# Mutations in a helical minibinder against ScpB

A leucine flanked by two aspartates marks the site studied here, a stretch of short helices and acidic loops on the SMC-Scp complex subunit ScpB from Chloroflexota. All structures and binding outcomes below were predicted by computation, and none was measured.

Target sequence: MAQRPRPKPKASMLKRPTADTKFIIDYDWWDKSDLDLKTYLLTRLPIDEDVPAEADTDEVDLVDSETGEVYRVDGFQYIVQTYFSQLPEDFATRTSLVDAVFCVLLANANIPMTAQEIADRVHRPVNTILKTVGGPKIYQGIRPILDE

Starting binder, 70 residues: NEEIEAIIAMLIEMLMIVAKKIEKYQKKAKGGNGKSKRKIKLLKRIQKRIIKMLFKHLKKLAALRKKKNQ

The predicted pose of the binder on its target:
């Protein structure tokens, strides 16, 4: 029997977010709300480069410049990889905290991030993050992962 | 309910943003900028989808208000 770590002494705290609680964007929240997340992204963030005419569709056709072959990519992933993969250092100063958390999670490919990691990236206190997106109300699908 | 009202407010804000962007690119398109014309076309498709989503939520809100009044 492997030496399993002891359970955390504050098991009741798993239902209340802490600095170590991970957050994600819950895409099911968007779907159940009858909201098109891609449409939201296209309206809220600047697109400084040419965007394909089909950027607002489910798939985007790209042409391999070497072979001339046409291949399809997920339009949502195209937007995220093209525009959110690198956020400027000062991006949080130009947006609300909820939008800043949203952008940080997208820039991380929506891999769960702790409240502390998010706070470090947006340069805001972790307690402010927890008060804003750690409660029971869901803003833009941002949700704590409260395993129990 | 307050969640539906918050979603409606967000959709209205999205419409305002799209309207400002359409106006911006309409001014550039008057100078013969072909990229601006394609962006206007894209923005108008996005606008149509936002309006569709807004009507869905307005119907949900109206239904909830009728149920609450009974």
């Amino acid at each position: 029997m492997a030496q399993r770590p002891r359970p955390k002494p504050k098991a009741s705290m798993l239902k209340r977010p802490t600095a170590d609680t991970k957050f994600i964007i819950d895409y099911d929240w968007w779907d159940k709300s009858d909201l098109d997340l891609k449409t939201y992204l296209l309206t809220r963030l600047p697109i400084d480069e040419d965007v394909p005419a089909e950027a607002d569709t489910d798939e985007v056709d790209l042409v391999d410049s070497e072979t001339g072959e046409v291949y399809r990519v997920d339009g949502f992933q195209y937007i995220v990889q093209t525009y959110f993969s690198q956020l400027p250092e000062d991006f949080a100063t130009r947006t609300s905290l909820v939008d800043a958390v949203f952008c940080v999670l997208l820039a991380n490919a929506n891999i769960p991030m702790t409240a502390q990691e998010i706070a470090d990236r947006v340069h805001r206190p972790v307690n402010t993050i927890l008060k804003t997106v750690g409660g029971p109300k869901i803003y833009q699908g941002i949700r704590p992962i409260l395993d129990e | 309910n307050e969640e539906i009202e918050a979603i409606i407010a967000m959709l209205i804000e999205m419409l305002m943003i799209v309207a400002k962007k359409i106006e911006k690119y309409q001014k550039k398109a008057k100078g013969g900028n072909g990229k601006s014309k394609r962006k206007i076309k894209l923005l108008k498709r996005i606008q149509k989808r936002i309006i569709k989503m807004l009507f869905k939520h307005l119907k949900k809100l109206a239904a909830l208000r009728k149920k609450k009044n009974q």

The binder met the target with two helices. Helix 1 ran past target Trp29, Leu35, Tyr40 and Arg44, while helix 2 faced target Asp34, Leu35, Thr39 and Asp56. Each candidate was built on and compared with the reference, the best design up to that point.

1. With I17H in helix 1 and L42D and R49H in helix 2, predicted binding was sharply reduced. Binder Ile17 had lain against target Arg44, while binder Leu42 and Arg49 had both met target Asp56. No reliable complex was obtained. Replacing a salt bridge to Asp56 and adding a negative charge beside it may both have hurt, but the effects could not be separated.

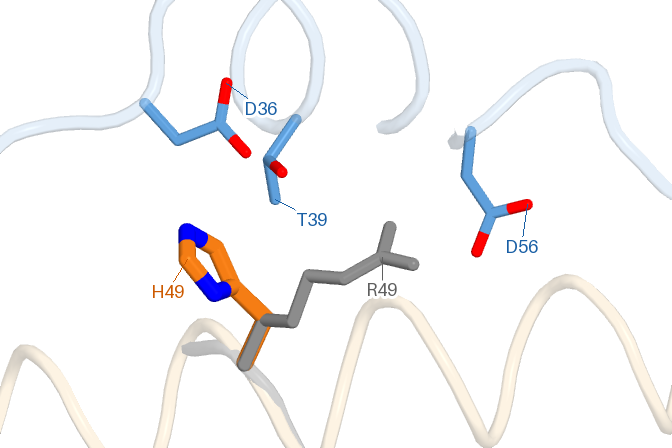
R49H overlaid on the reference pose near target Asp36, Thr39 and Asp56, with the old side chain gray, the new one orange and target residues blue. In every panel, a dashed line is a polar contact in that particular model; the description keeps to bonds found in a majority of the models.

2. The candidate carrying E3Y, R49Y and I50Q was expected to be a much weaker binder. Binder Glu3, near the start of helix 1, had hydrogen-bonded to target Trp29. In helix 2, Arg49 had paired with target Asp56, and Ile50 had rested on target Thr39. The new binding geometry was uncertain, leaving the losses of charge and of nonpolar packing as possible causes.

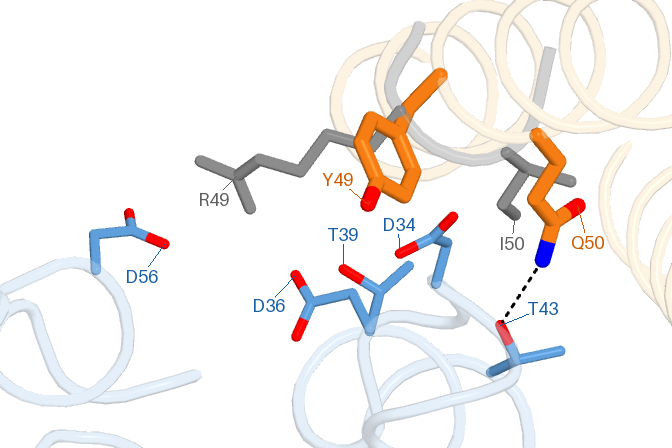
R49Y and I50Q with target Asp34, Asp36, Thr39, Thr43 and Asp56.

3. E13G, V18T and H57Q together caused a large decrease in predicted affinity. In helix 1, Glu13 had formed a salt bridge with target Arg44, and Val18 had touched target Thr43. In helix 2, His57 had hydrogen-bonded to the backbone of target Ser33 and covered Asp34 and Leu35. The candidate could not be placed reliably. Glycine removes the acidic side chain and tends to destabilize helices, though it was not tested alone.

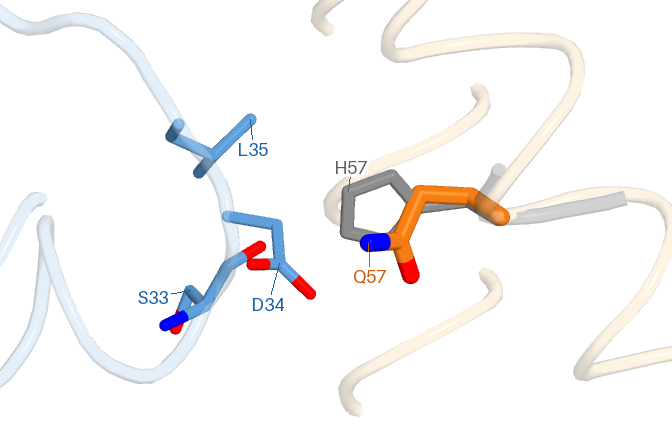
H57Q overlaid on the reference pose beside target Ser33, Asp34 and Leu35.

4. With R49I alone, predicted binding was greatly reduced, and no dependable pose emerged. Binder Arg49 had engaged target Asp56 through a salt bridge and a backbone hydrogen bond. An isoleucine side chain can supply neither, which suggested that this acidic surface favored a long, positively charged partner.

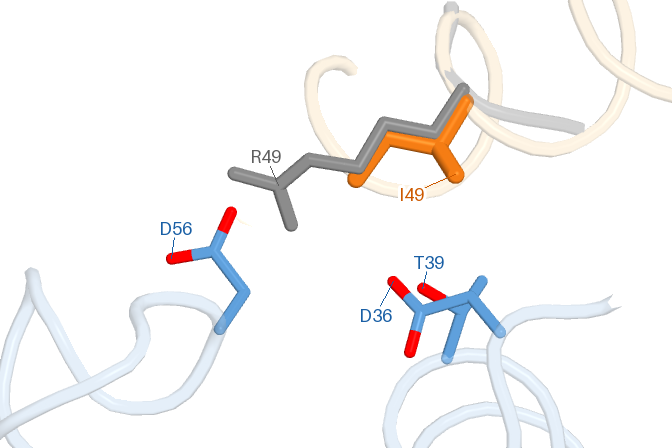
R49I overlaid on the reference pose near target Asp36, Thr39 and Asp56.

5. The single mutation E3Q lowered predicted affinity steeply. Binder Glu3 had hydrogen-bonded to target Trp29, and the candidate had no well-defined placement. Glutamine is similar in size and can also accept a hydrogen bond. The lost charge may have mattered, but the contacts did not explain so large an effect.

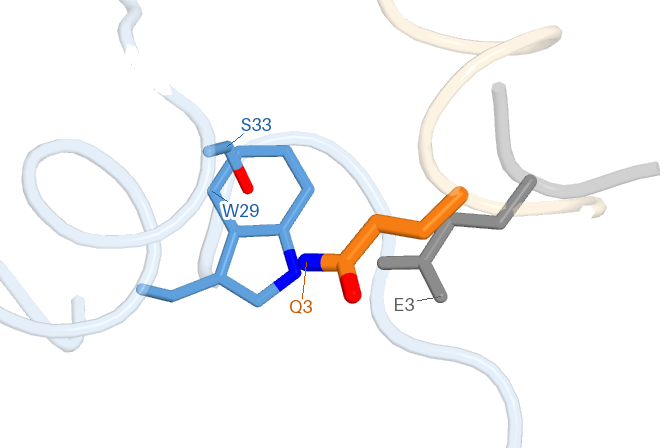
E3Q with target Trp29 and Ser33.

6. Predicted binding was improved by R45Y and R65I, both in helix 2. Binder Arg45 had bonded to target Asp56 and the backbone of Ala53, whereas Tyr45 made no persistent contact. Position 65 made none before or after. Elsewhere, binder Lys39 reached target Asp50, binder Leu42 moved from target Asp56 to Val51, and binder Arg49 gained a salt bridge with target Asp36. The benefit may have come indirectly from this rearrangement. The candidate became the reference.

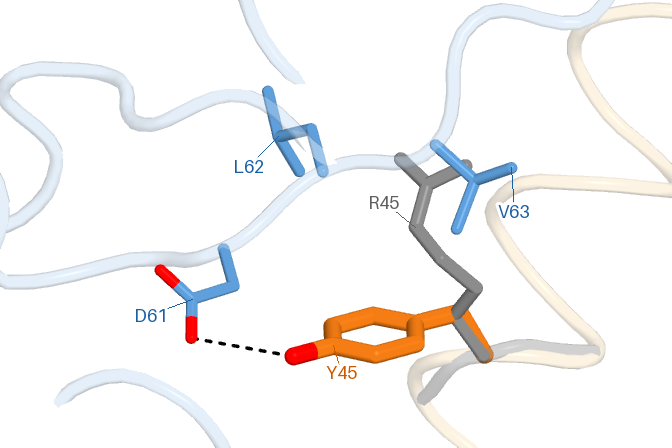
R45Y, with the old binder overlaid on the new pose, near target Asp61, Leu62 and Val63.

7. Adding A6D, I17T and Y25F in helix 1 gave what was expected to be a stronger binder. Binder Ala6 had only grazed target Tyr139, but Asp6 formed a salt bridge with target Lys137. Binder Thr17 gave up isoleucine's packing on target Arg44 and sat lightly against it and Thr43. Binder Phe25 lay against target Asp50, replacing tyrosine's hydrogen bond to the backbone of target Ile47. The new charge pair was a plausible contributor, though it was not isolated. All three mutations were carried forward.

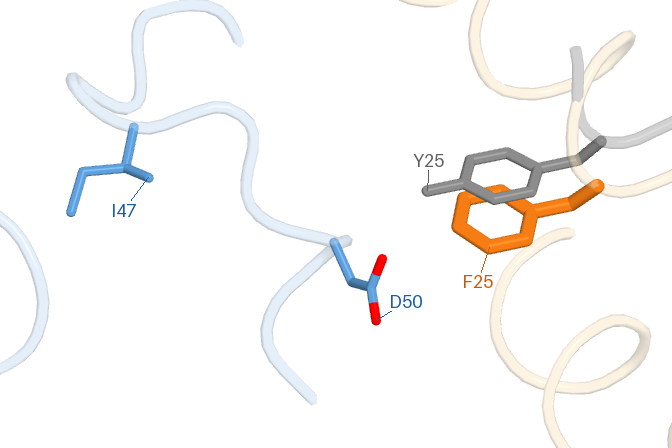
Y25F with target Ile47 and Asp50.

8. The reversion Y45R left predicted binding essentially unchanged. Binder Tyr45 had by then settled against target Ala55 and Asp56, and arginine exchanged that packing for a salt bridge with Asp56. Other contacts were both gained and lost. Either side chain appeared to serve in this background, and the reference kept tyrosine.

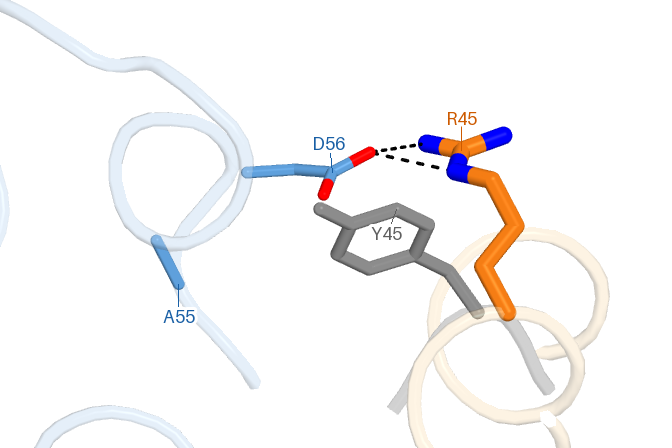
Y45R with target Ala55 and Asp56.

9. Predicted affinity decreased with K21R in helix 1 and L42Y in helix 2. Binder Lys21 had made only glancing contacts, while Arg21 hydrogen-bonded to the backbone of target Thr43 and Leu45 and touched Ile47. Binder Leu42 had fitted against target Val51, Ala53 and Asp56, but tyrosine hardly engaged that loop. Neighboring binder Leu43 and Tyr45 also lost their hold on it. The lost packing may have outweighed the added polar bonds.

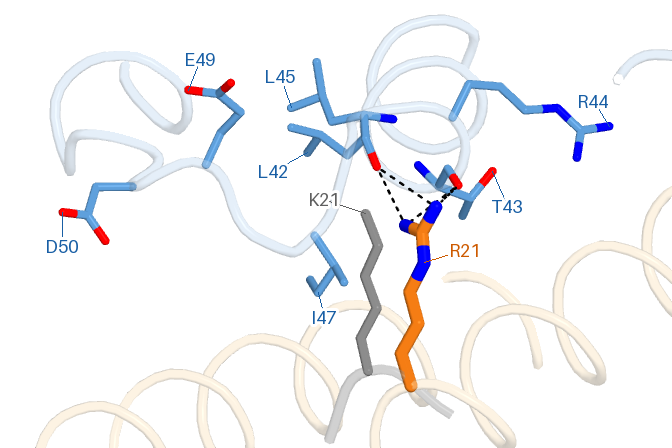
K21R with target Leu42, Thr43, Arg44, Leu45, Ile47, Glu49 and Asp50.

10. The helix 2 pair I46N and K56M was expected to bind far more weakly. Binder Ile46 had packed against target Leu42 and Ala55, whereas the polar asparagine merely brushed the target. Binder Met56 still touched target Asp34 but could not keep lysine's salt bridge. Either loss could have been responsible.

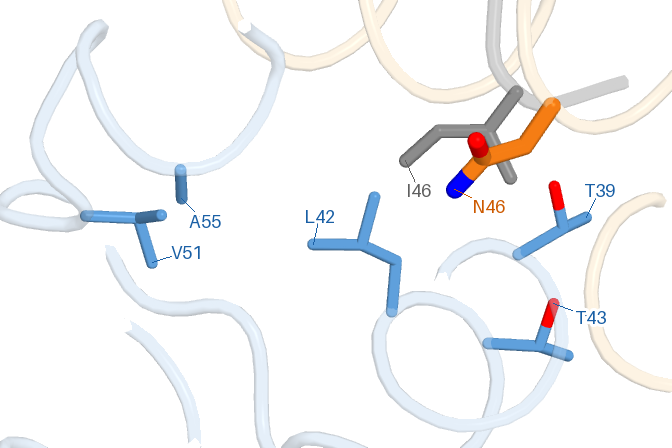
I46N with target Thr39, Leu42, Thr43, Val51 and Ala55.

11. E3P, L11Y and R49A markedly reduced predicted binding. In the reference, binder Glu3 bonded to target Trp29, binder Leu11 rested on target Leu35, and binder Arg49 held target Asp36 and Thr39. No trustworthy complex was found. The result agreed with the earlier single mutations at positions 3 and 49, so it said little about tyrosine at 11.

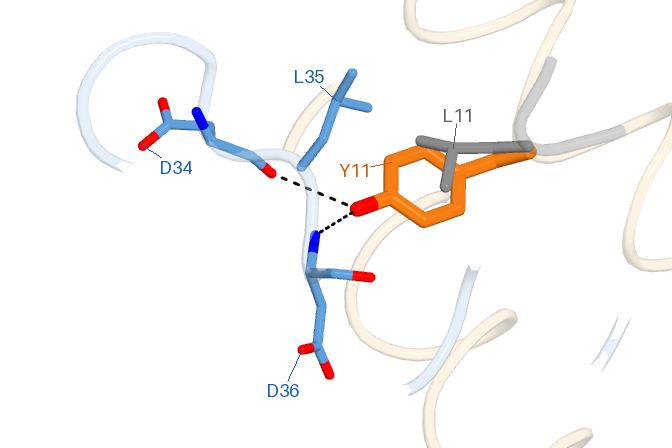
L11Y with target Asp34, Leu35 and Asp36.

12. M53F, in helix 2, produced a large drop in predicted affinity. Binder Met53 had spanned target Leu35, Asp36 and Thr39. Phenylalanine kept the first two but touched Asp34 instead of Thr39, and binder Met10, Leu43 and Tyr45 each lost a contact. The rigid ring probably fitted less well than the flexible methionine and shifted the binder.

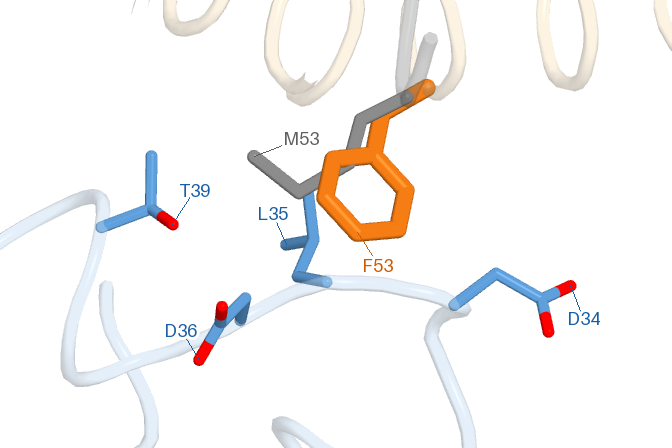
M53F with target Asp34, Leu35, Asp36 and Thr39.

13. With L42S and R49P, the candidate was expected to be a far weaker binder, and its position on the target was unresolved. Serine removed most of the side chain that had covered target Val51, Ala53 and Asp56. Proline could not reproduce arginine's bonds to target Asp36 and Thr39, and may also have distorted helix 2.

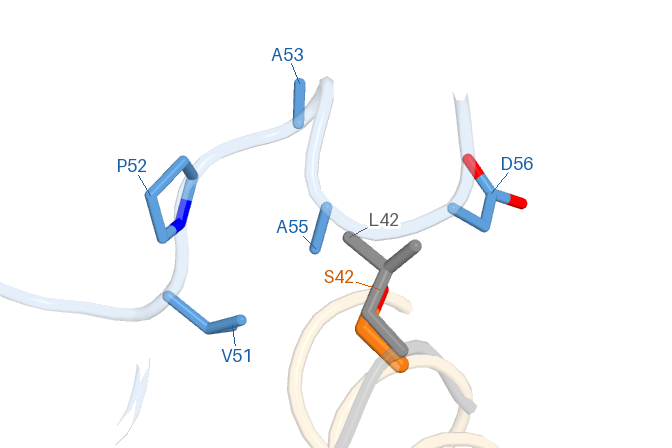
L42S overlaid on the reference pose beside target Val51, Pro52, Ala53, Ala55 and Asp56.

14. Predicted binding was heavily reduced by I7R, M16A and I46Q. Binder Ile7 had packed against target Trp29 and Leu35, and binder Ile46 against target Leu42 and Ala55. Binder Met16 had no lasting contact. No credible pose remained, possibly because two nonpolar patches now faced charged or polar side chains.

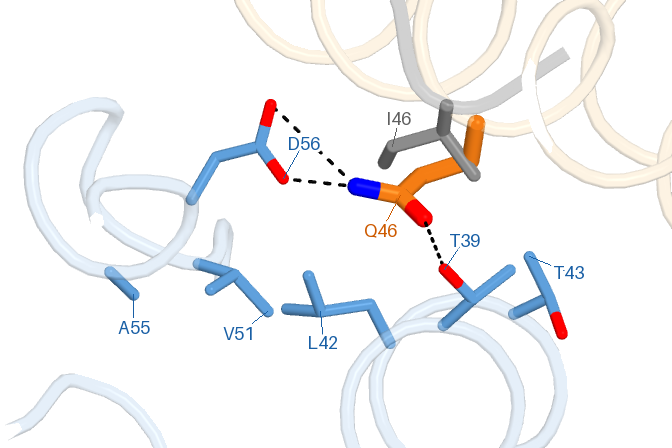
I46Q with target Thr39, Leu42, Thr43, Val51, Ala55 and Asp56.

15. The combination of E3F and I50S decreased predicted affinity substantially. Binder Phe3 lay against target Trp29, Lys32 and Ser33 but lacked glutamate's hydrogen bond. Binder Ser50 scarcely reached target Thr39, which isoleucine had covered, and binder Tyr45 and Ile46 lost contact with target Ala55. The added aromatic packing apparently did not offset these losses.

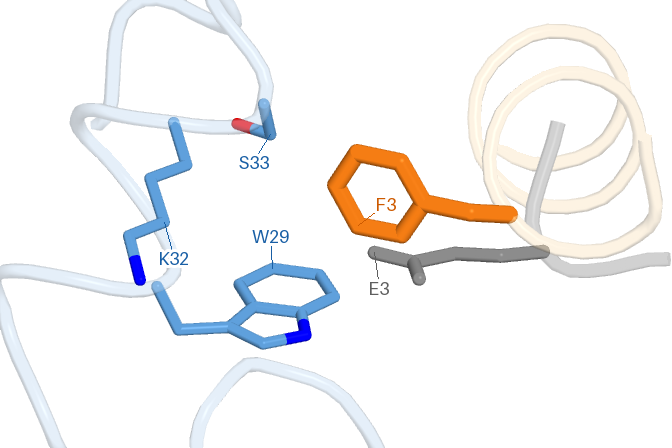
E3F with target Trp29, Lys32 and Ser33.

16. Predicted affinity increased with E13D in helix 1. The shorter aspartate kept the salt bridge to target Arg44, although it lay near the like charge of target Asp99. Farther along the helix, binder Lys21 and Lys24 gained contacts with target Asp48, and binder Phe25 with target Val51, while binder Leu42 left target Asp56. The shorter side chain may have seated the helix better against this loop. The candidate became the reference.

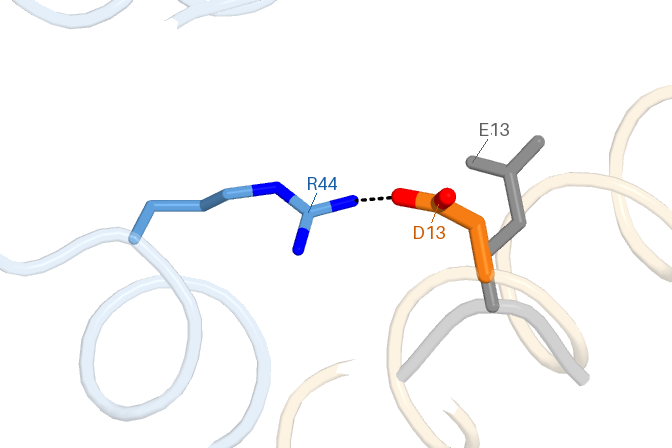
E13D with target Arg44.

17. D13R with K66A was expected to make a much weaker binder. Binder Arg13 lost the salt bridge to target Arg44 and found no stable partner, and binder Met10 lost contact with target Tyr40 and Gln140. Position 66, at the end of helix 2, had no steady contact in either form. Charge reversal opposite Arg44 was therefore the likelier cause.

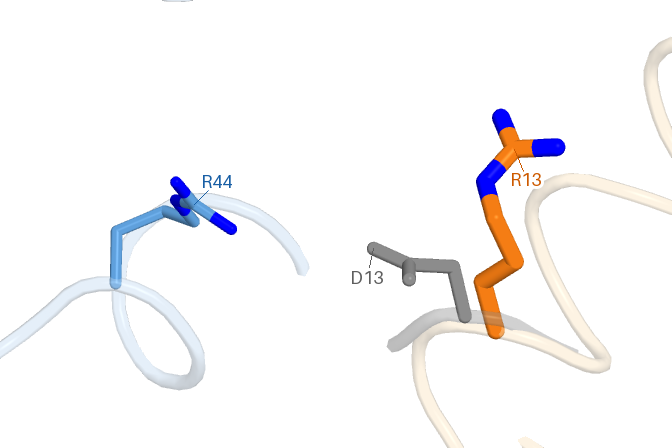
D13R with target Arg44.

18. With M14R, L42Q and K60E, predicted binding was severely reduced. Binder Met14 had lain across target Thr39, Tyr40 and Thr43, binder Leu42 had covered target Val51 and Ala53, and binder Lys60 had paired with target Asp34. No convincing complex was obtained. Polar groups on two packing surfaces and an acid facing Asp34 could each have contributed.

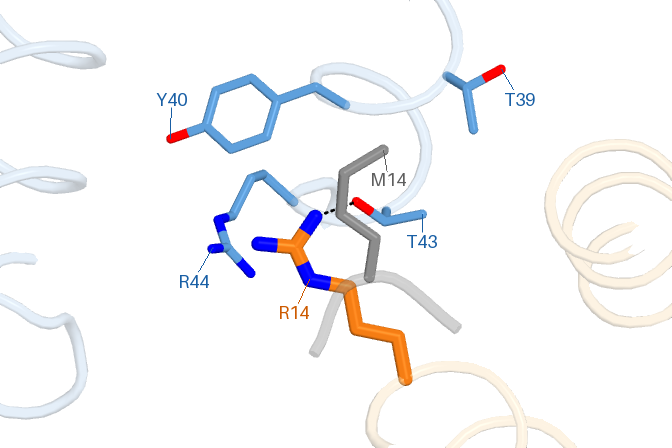
M14R with target Thr39, Tyr40, Thr43 and Arg44.

The best design overall was candidate 16, carrying A6D, E13D, I17T, Y25F, R45Y and R65I. Its interface was modelled with confidence, and it was expected to be a much stronger binder than the starting design.

Final sequence: NEEIEDIIAMLIDMLMTVAKKIEKFQKKAKGGNGKSKRKIKLLKYIQKRIIKMLFKHLKKLAALIKKKNQ

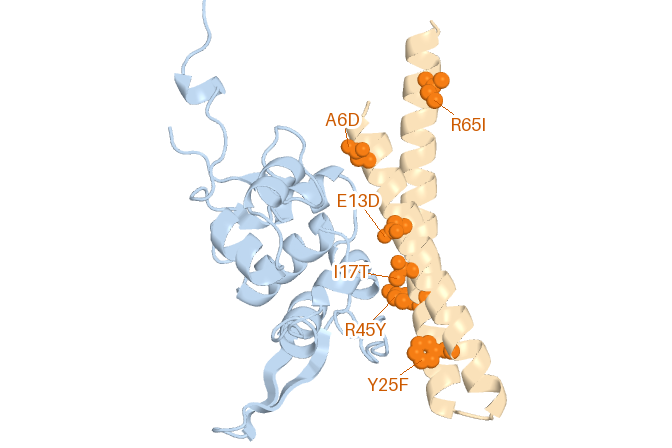
The final complex, with the target pale blue, the binder pale orange and side chains that differ from the start as orange spheres.

The predictions favored a nonpolar center. Binder Ile7, Met10, Leu11, Met14, Ile50 and Met53 covered the surface formed by target Trp29, Leu35, Thr39 and Tyr40. Binder Leu42, Leu43 and Ile46 met target Leu42, Val51, Ala53 and Ala55. Methionine was preferred to phenylalanine at binder position 53, while position 45 accepted tyrosine or arginine.

Around this center, the predictions favored complementary charges. Acids at binder positions 2 and 6 faced target Lys137, and an acid at 13, preferably aspartate, faced target Arg44. Binder Arg49 paired with target Asp36, Lys56 and Lys60 with target Asp34, and Lys24 with target Asp48 and Glu49. Single mutations supported keeping Arg49 and also Glu3, although the latter had no steady contact in the final model. The predictions argued against removing or reversing charges in the pairs that were tested, and against polar residues at binder positions 7, 14, 42, 46 and 50, though most of that evidence came from combined mutations.